Tuning a nanobody against RuvC

The starting design is a 115-residue nanobody that sits against a mostly helical patch of the crossover junction endodeoxyribonuclease RuvC, the bacterial enzyme that cuts Holliday junctions. Every structure and effect described here comes from a computational prediction, and none is measured.

The target sequence: MRLLGLDPGLRITGWGVIEVTGNRIGHVADGVVRSDDRLSLAARLAQLHGGIVAVLKAYEPVEAAVEETFVNRNPASTLKLGQARGAVMLAPALAGLVVAEYQPSVVKKAVVGTGGAAKDQVGMMIRTLLPGATLETADAADALAIAICHAHYRAGALSLALARAGGGR

The starting nanobody: QVQLQESGGGLVQAGGSLRLSCAVSGITDPFDIMYWYRQAPGKQRELVAIILLFGLTSYADSAKGRFTISRDNTKNTVYLQMDNLKPEDTAVYYCNAKRDDVSYWGQGTQVTVSS

Computed backbone of the complex, before any changes:
Amino acid sequence: MRLLGLDPGLRITGWGVIEVTGNRIGHVADGVVRSDDRLSLAARLAQLHGGIVAVLKAYEPVEAAVEETFVNRNPASTLKLGQARGAVMLAPALAGLVVAEYQPSVVKKAVVGTGGAAKDQVGMMIRTLLPGATLETADAADALAIAICHAHYRAGALSLALARAGGGR
Amino acid sequence: QVQLQESGGGLVQAGGSLRLSCAVSGITDPFDIMYWYRQAPGKQRELVAIILLFGLTSYADSAKGRFTISRDNTKNTVYLQMDNLKPEDTAVYYCNAKRDDVSYWGQGTQVTVSS
């Protein structure tokens, strides 16, 4: 089965698709969607959304995951990131996919391990785990890391989503 | 002190199977990521398989479909099941783990596959 990871950003959104067979992971594709900063916010959000729709059509993932947003010191940049995140998440949601969310610390732990090994960057570990990865930018590597994190936690997230979809029975 | 000790190597005919073990001692918490490498005479050491703490795995192309990495965190042990062995699989096999910028290696176990 194929899992999509998303690393939203208004200028650059990373995406990555992995294949999971039993407990084995493999690379399918990765890349970025860019928006043109000379355009209106609405036009930029449409570019991001449309780019992710194209990824969904090309690779047909069955579930998506995104990193949770944390508030930074700049309220304006936090708001724009939230808007980009919304546009990016909407694409898989409209396609009927479960969209799981993970905190940055959870994503990092899933890929690079706990604390002590972690002088290496996410990109270095992604190249080791997924030798076919192209990793045009760090955003693509981060997106693949989010997909791997979801591969690890998805059984719990899927069970919760199925229970809620069945209603309060 | 942390020690990694491989076992299970030996001589086997082509088409045969071996199961390697890597016992980890000197640490209470399992390593998050464990690796198997191999090194044939005159060649560079190459990655064979990776296993994450919770069981996700990745394999080198040469190992896919024939080798299976697994772990038992209660025994702090990692395994490599090797099936349909070929003469080109002849190598010293090493387990490896990393923590706090330190890389830990076992002493290796010899696998020899005769034609």

Residues are numbered sequentially along each chain, without an antibody numbering scheme. In the binder's CDR1 loop, D32 rests against target G113, I33 against target V112 and M125, and Y35 against the same methionine. CDR2 supplies the rest. Its I50 covers target T128 and L129, S58 hydrogen bonds to the backbone of that leucine, and F54 meets target H152. Binder L56 nestles among target N23, I25, A151 and H152, while binder G55, T57 and Y59 follow the target segment from N23 to I25.

Each trial makes replacements in the template, meaning the best design so far.

Trial 1 makes I50T/Y59R, and this variant is predicted to be a weaker binder than the template. Binder I50 lies against target T128 and L129, and Y59 against target R24, but the variant cannot be placed reliably. Threonine offers less nonpolar surface, and arginine brings a positive charge near another, so either could be responsible.

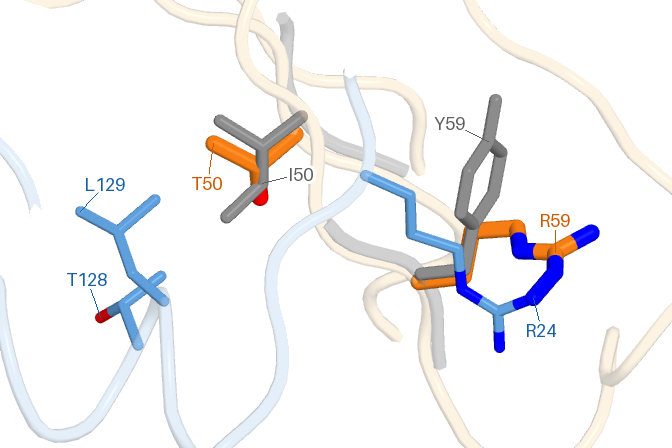
I50T/Y59R beside target R24, T128 and L129, with old side chains in gray, new ones in orange and target residues in blue. Only one of the repeated predictions is pictured each time, with dashes for its possible hydrogen bonds; the text counts only contacts that most of the models share.

In trial 2, the predicted outcome for D32H/I33V, compared with the template, is a gain. Where D32 meets only target G113, histidine also reaches target A110 and V112 and hydrogen bonds to the A110 backbone. The smaller V33 keeps target M125 but gives up V112, and binder Y35 eases away from the methionine. Histidine can donate a hydrogen bond to a carbonyl, which may suit this helix end, although the two replacements are not tested separately. Both enter the template.

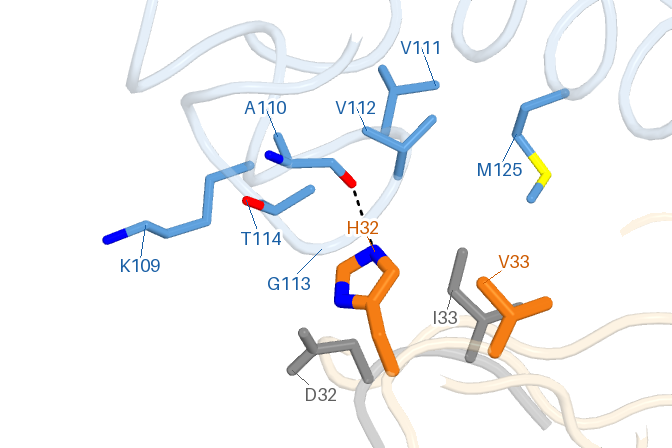
D32H/I33V with the target stretch from K109 to T114 and target M125.

The H32Q/L52N variant of trial 3 looks, in the prediction, like a far worse binder than the template. In the template, H32 holds the helix end and L52 leans on target L129; no dependable arrangement emerges for the variant. Glutamine lacks the flat ring, and asparagine puts a polar amide where two leucines met, both plausible costs.

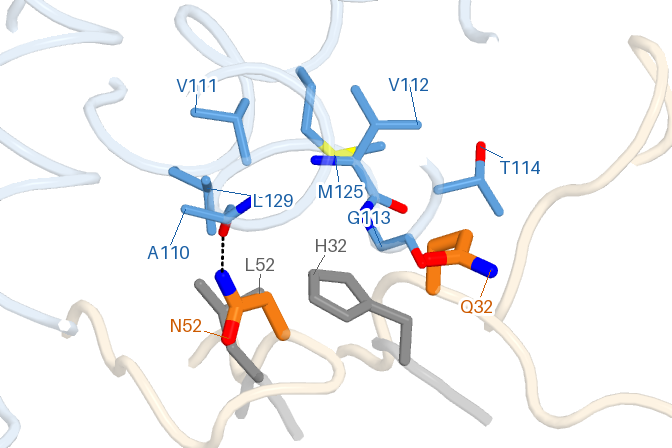
H32Q/L52N near target A110 to T114, M125 and L129.

Trial 4 makes L52Y/T57E, giving a binder computed to be much weaker than the template. Binder L52 contacts target L129, and T57 pairs its backbone with target N23 and I25. With the variant's position uncertain, the explanation is tentative: tyrosine may be too bulky, or glutamate may unsettle the backbone pairing.

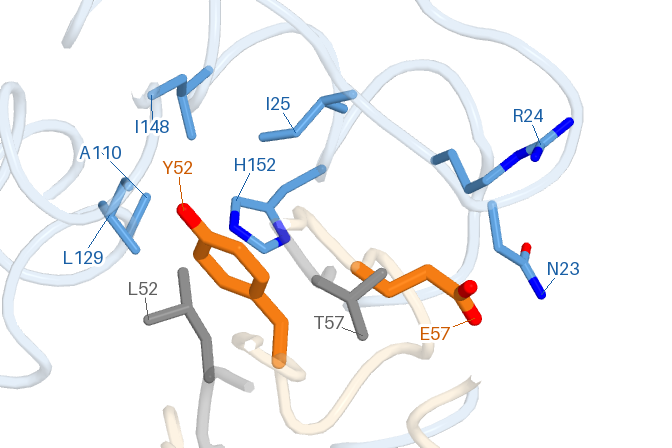
L52Y/T57E among target N23, R24, I25, L129 and H152.

For Y35W/S58E in trial 5, the modelled outcome against the template is a large loss. Binder Y35 only grazes target M125 and T128, whereas S58 touches target L129 and bonds to its backbone. The new contacts cannot be assigned. Glutamate cannot donate a hydrogen bond as serine does, and tryptophan needs extra room.

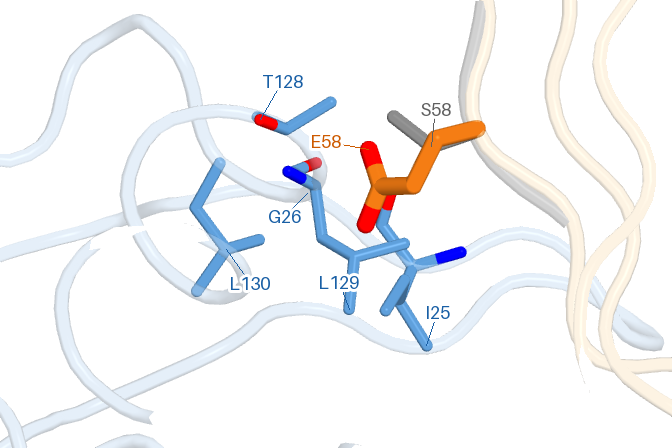
S58E laid onto the earlier design's pose, near target I25, T128, L129 and L130.

Trial 6 tries I50S/L56T, which looks like a far worse binder than the template when modelled. Binder I50 covers target T128 and L129, and L56 fills the space around target I25, A151 and H152. The variant finds no convincing fit, perhaps because small hydroxyl side chains cover these largely nonpolar surfaces poorly.

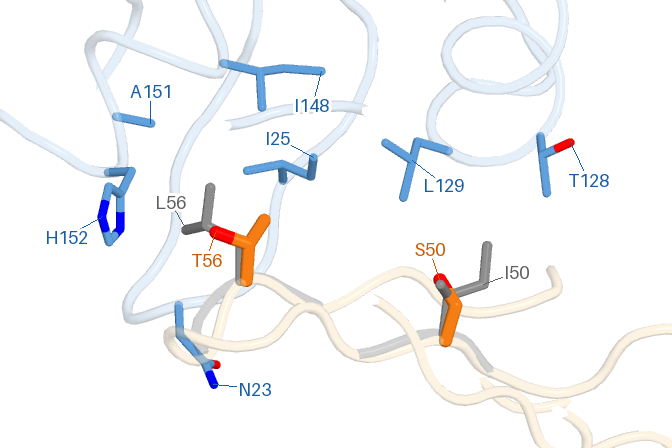
I50S/L56T laid onto the earlier design's pose, with target I25, T128, L129, A151 and H152.

The I50K/S58D variant of trial 7 is expected to bind much more weakly than the template. Both original residues contact target L129, and without them the binding geometry is unresolved. Charged groups are costly to strip of water beside a leucine, and aspartate may be unable to keep the serine's hydrogen bond.

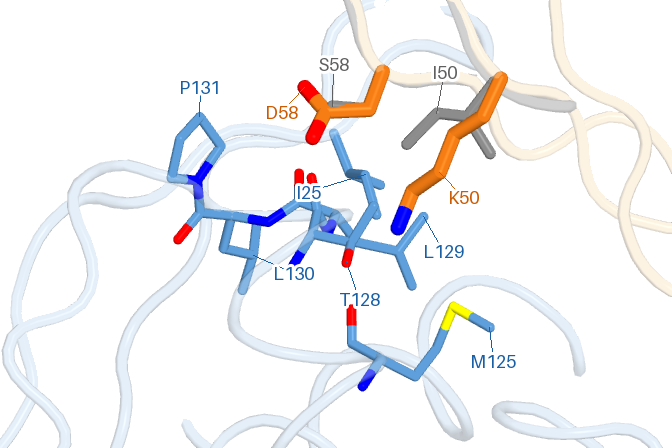
I50K/S58D laid onto the earlier design's pose, beside target M125 and T128 to P131.

In trial 8, the computed result for L56F/T57R is a large loss relative to the template. Binder L56 sits between target I25 and H152, right beside the backbone pairing made by T57. The variant has no trustworthy placement. A rigid phenyl ring might crowd the leucine's niche, and arginine might be repelled by target R24.

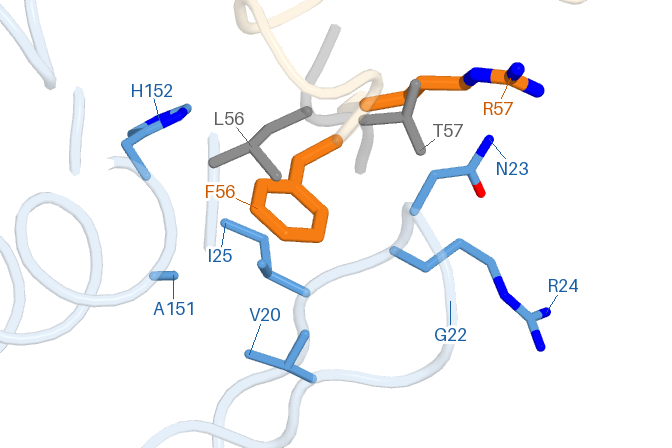
L56F/T57R with target N23, R24, I25, A151 and H152.

Trial 9 makes G55L/T57W, and in the prediction this looks like a better binder than the template. W57 keeps the backbone bonds to target N23 and I25 and adds packing against N23 and R24. L55 merely brushes target N23, to which glycine made a hydrogen bond, and binder S58 loses its packing against target L129. An indole lying along an arginine is often favorable and may outweigh those losses, but the gain belongs to the pair. Both are carried forward.

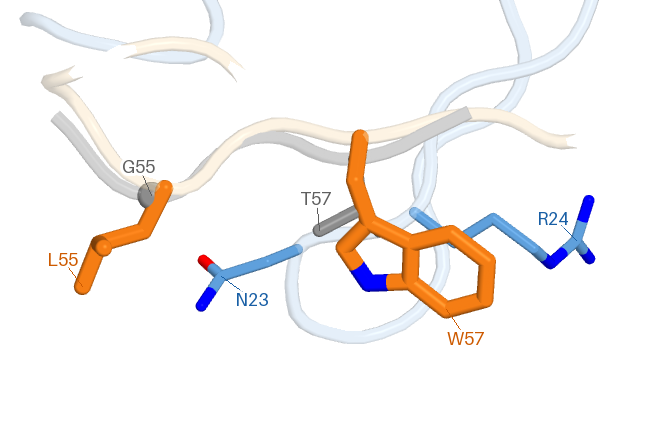
G55L/T57W beside target N23 and R24.

The L52F/W57T variant of trial 10 is predicted to be a much weaker binder than the template. It alters the leucine that touches target L129 and removes the indole from target N23 and R24, and no reliable complex results. Threonine served at position 57 in earlier templates, so the ring at 52 may fit badly, though threonine could also behave differently alongside binder L55.

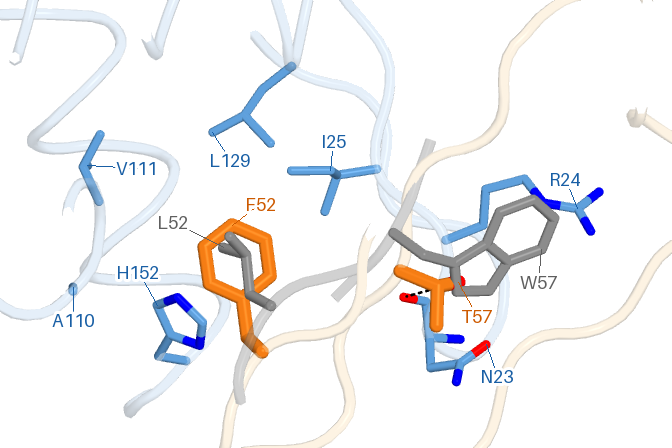
L52F/W57T among target N23, R24, I25, A110 and L129.

For Y35R/I50V in trial 11, the expected outcome against the template is a loss. R35 skims target M125 and T128 just as tyrosine does, and V50 still meets target T128 and L129. The contacts do not explain the decline, although valine's shorter reach or the added charge could matter.

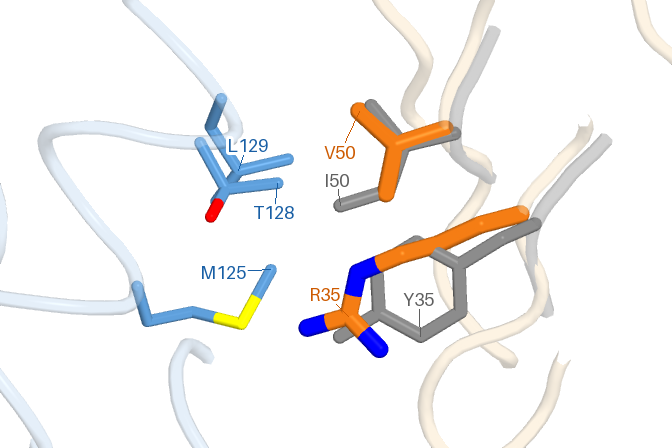
Y35R/I50V facing target M125, T128 and L129.

Trial 12 tries F54T/Y59G, which looks like a far better binder than the template when modelled. F54 touches target A110 and H152 in the template, and T54 keeps only H152. G59 retains little of the tyrosine's contact with target R24, and binder H32 stops packing against target A110. These reduced contacts do not account for the gain; smaller residues may let the loop settle more comfortably. Both replacements join the template.

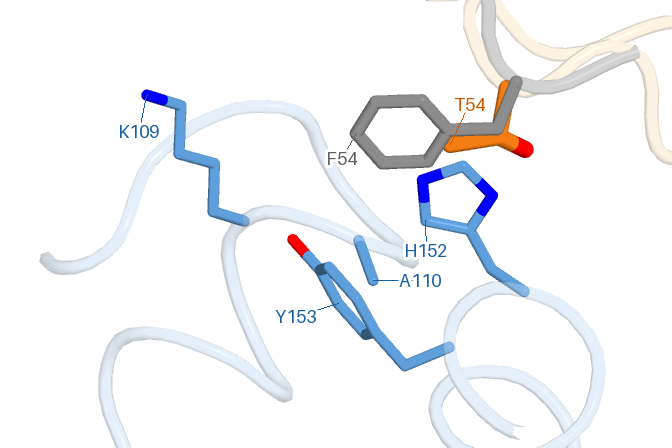
F54T with target K109, A110, H152 and Y153.

The T54F/L55G variant of trial 13 is computed to bind about as well as the template. Either residue at 54 meets target H152, either at 55 hardly reaches target N23, and binder H32 regains its packing against target A110. Both positions seem tolerant here, unless opposing effects cancel. The template keeps T54 and L55.

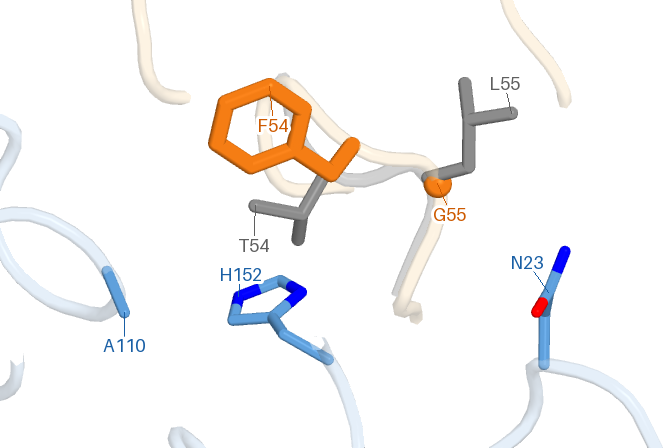
T54F/L55G near target N23, A110 and H152.

In trial 14, the predicted outcome for L56P/G59L is a large loss against the template. Binder L56 now contacts target I148 as well as N23, I25, A151 and H152, while G59 lies at the fringe of target R24. The variant's placement is uncertain. Proline would sacrifice the leucine's reach and constrain the backbone beside binder W57, and leucine at 59 restores bulk that may be unwelcome.

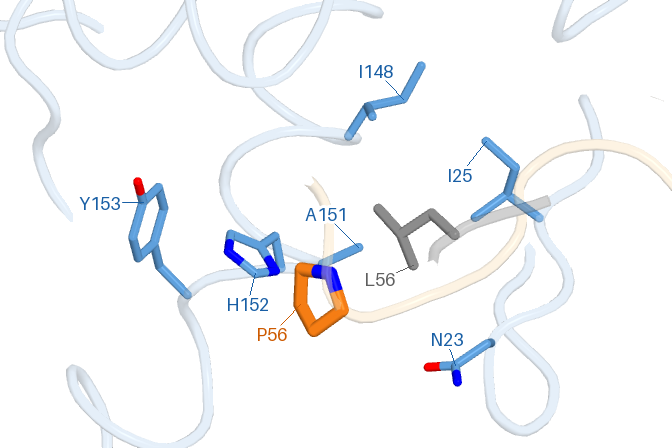
L56P laid onto the earlier design's pose, among target N23, I25, I148, A151 and H152.

Trial 15 makes H32D/L55G, which in the prediction looks like a far worse binder than the template. Here H32 hydrogen bonds to the backbone of target A110 and V111 and lies against V111, V112 and G113. Aspartate keeps only the G113 contact, while binder position 55 stays marginal. The replacements are not separated, but the changed contacts suggest that a carboxylate is a poor partner for the carbonyls at this helix end.

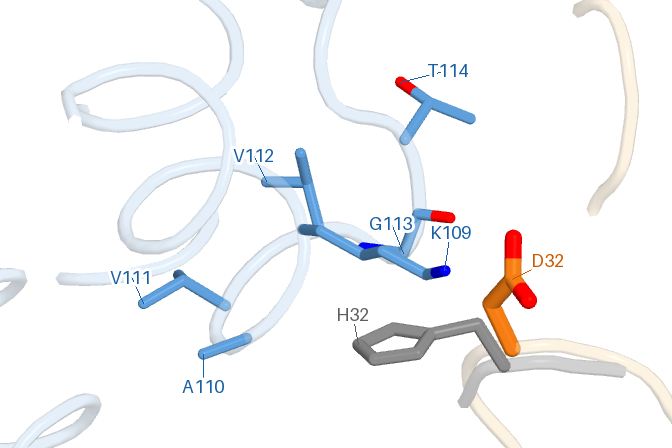
H32D beside the target stretch from K109 to T114.

The L55G/L56A variant of trial 16 is expected to be a weaker binder than the template. Position 55 again only brushes target N23. Alanine at 56 scarcely reaches target N23 and I25 and loses I148, A151 and H152 altogether, so an underfilled niche is a plausible cause.

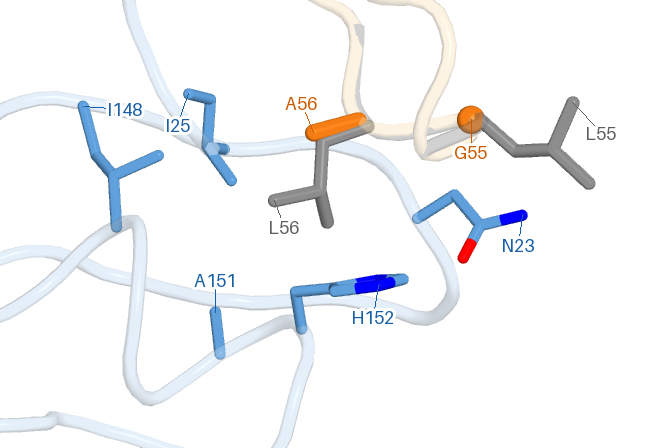
L55G/L56A with target N23, I25, I148, A151 and H152.

The best design overall is the template from trial 12, carrying D32H/I33V/F54T/G55L/T57W/Y59G. It is predicted to bind far better than the starting nanobody, and its interface is modelled with confidence.

Its sequence: QVQLQESGGGLVQAGGSLRLSCAVSGITDPFHVMYWYRQAPGKQRELVAIILLTLLWSGADSAKGRFTISRDNTKNTVYLQMDNLKPEDTAVYYCNAKRDDVSYWGQGTQVTVSS

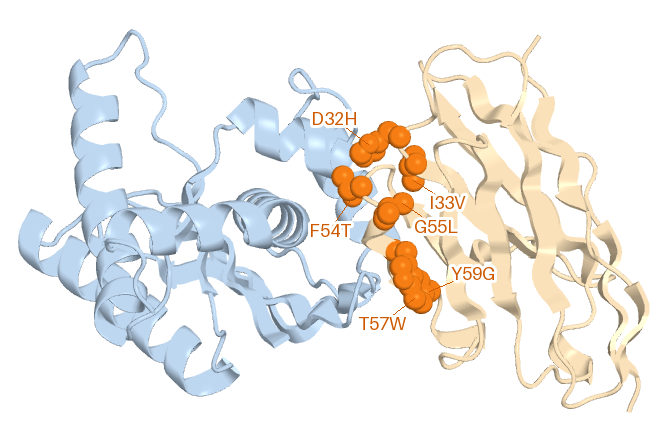
The whole final complex, with RuvC in pale blue, the nanobody in pale orange and the side chains that differ from the start as orange spheres.

Against this face of RuvC, the predictions favor an aliphatic core flanked by hydrogen bonds to the target's backbone. Binder L56 fills the niche between target I25 and the helix bearing I148, A151 and H152. Binder I50 and L52 cover target L129, and binder V33 meets target M125. Around that core, the favored designs have histidine at 32 for the helix end at target A110 and V111, serine at 58 for the backbone of target L129, and tryptophan at 57, which pairs with target N23 and I25 while lying against R24. Positions 54 and 55 appear more forgiving, and glycine serves well at 59.

Because the replacements come in pairs, advice on single positions remains an inference. The predictions disfavor variants with polar or charged residues at 50, aromatic rings or an amide at 52, acids at 32, 57 or 58, or any of the tested substitutes for leucine at 56.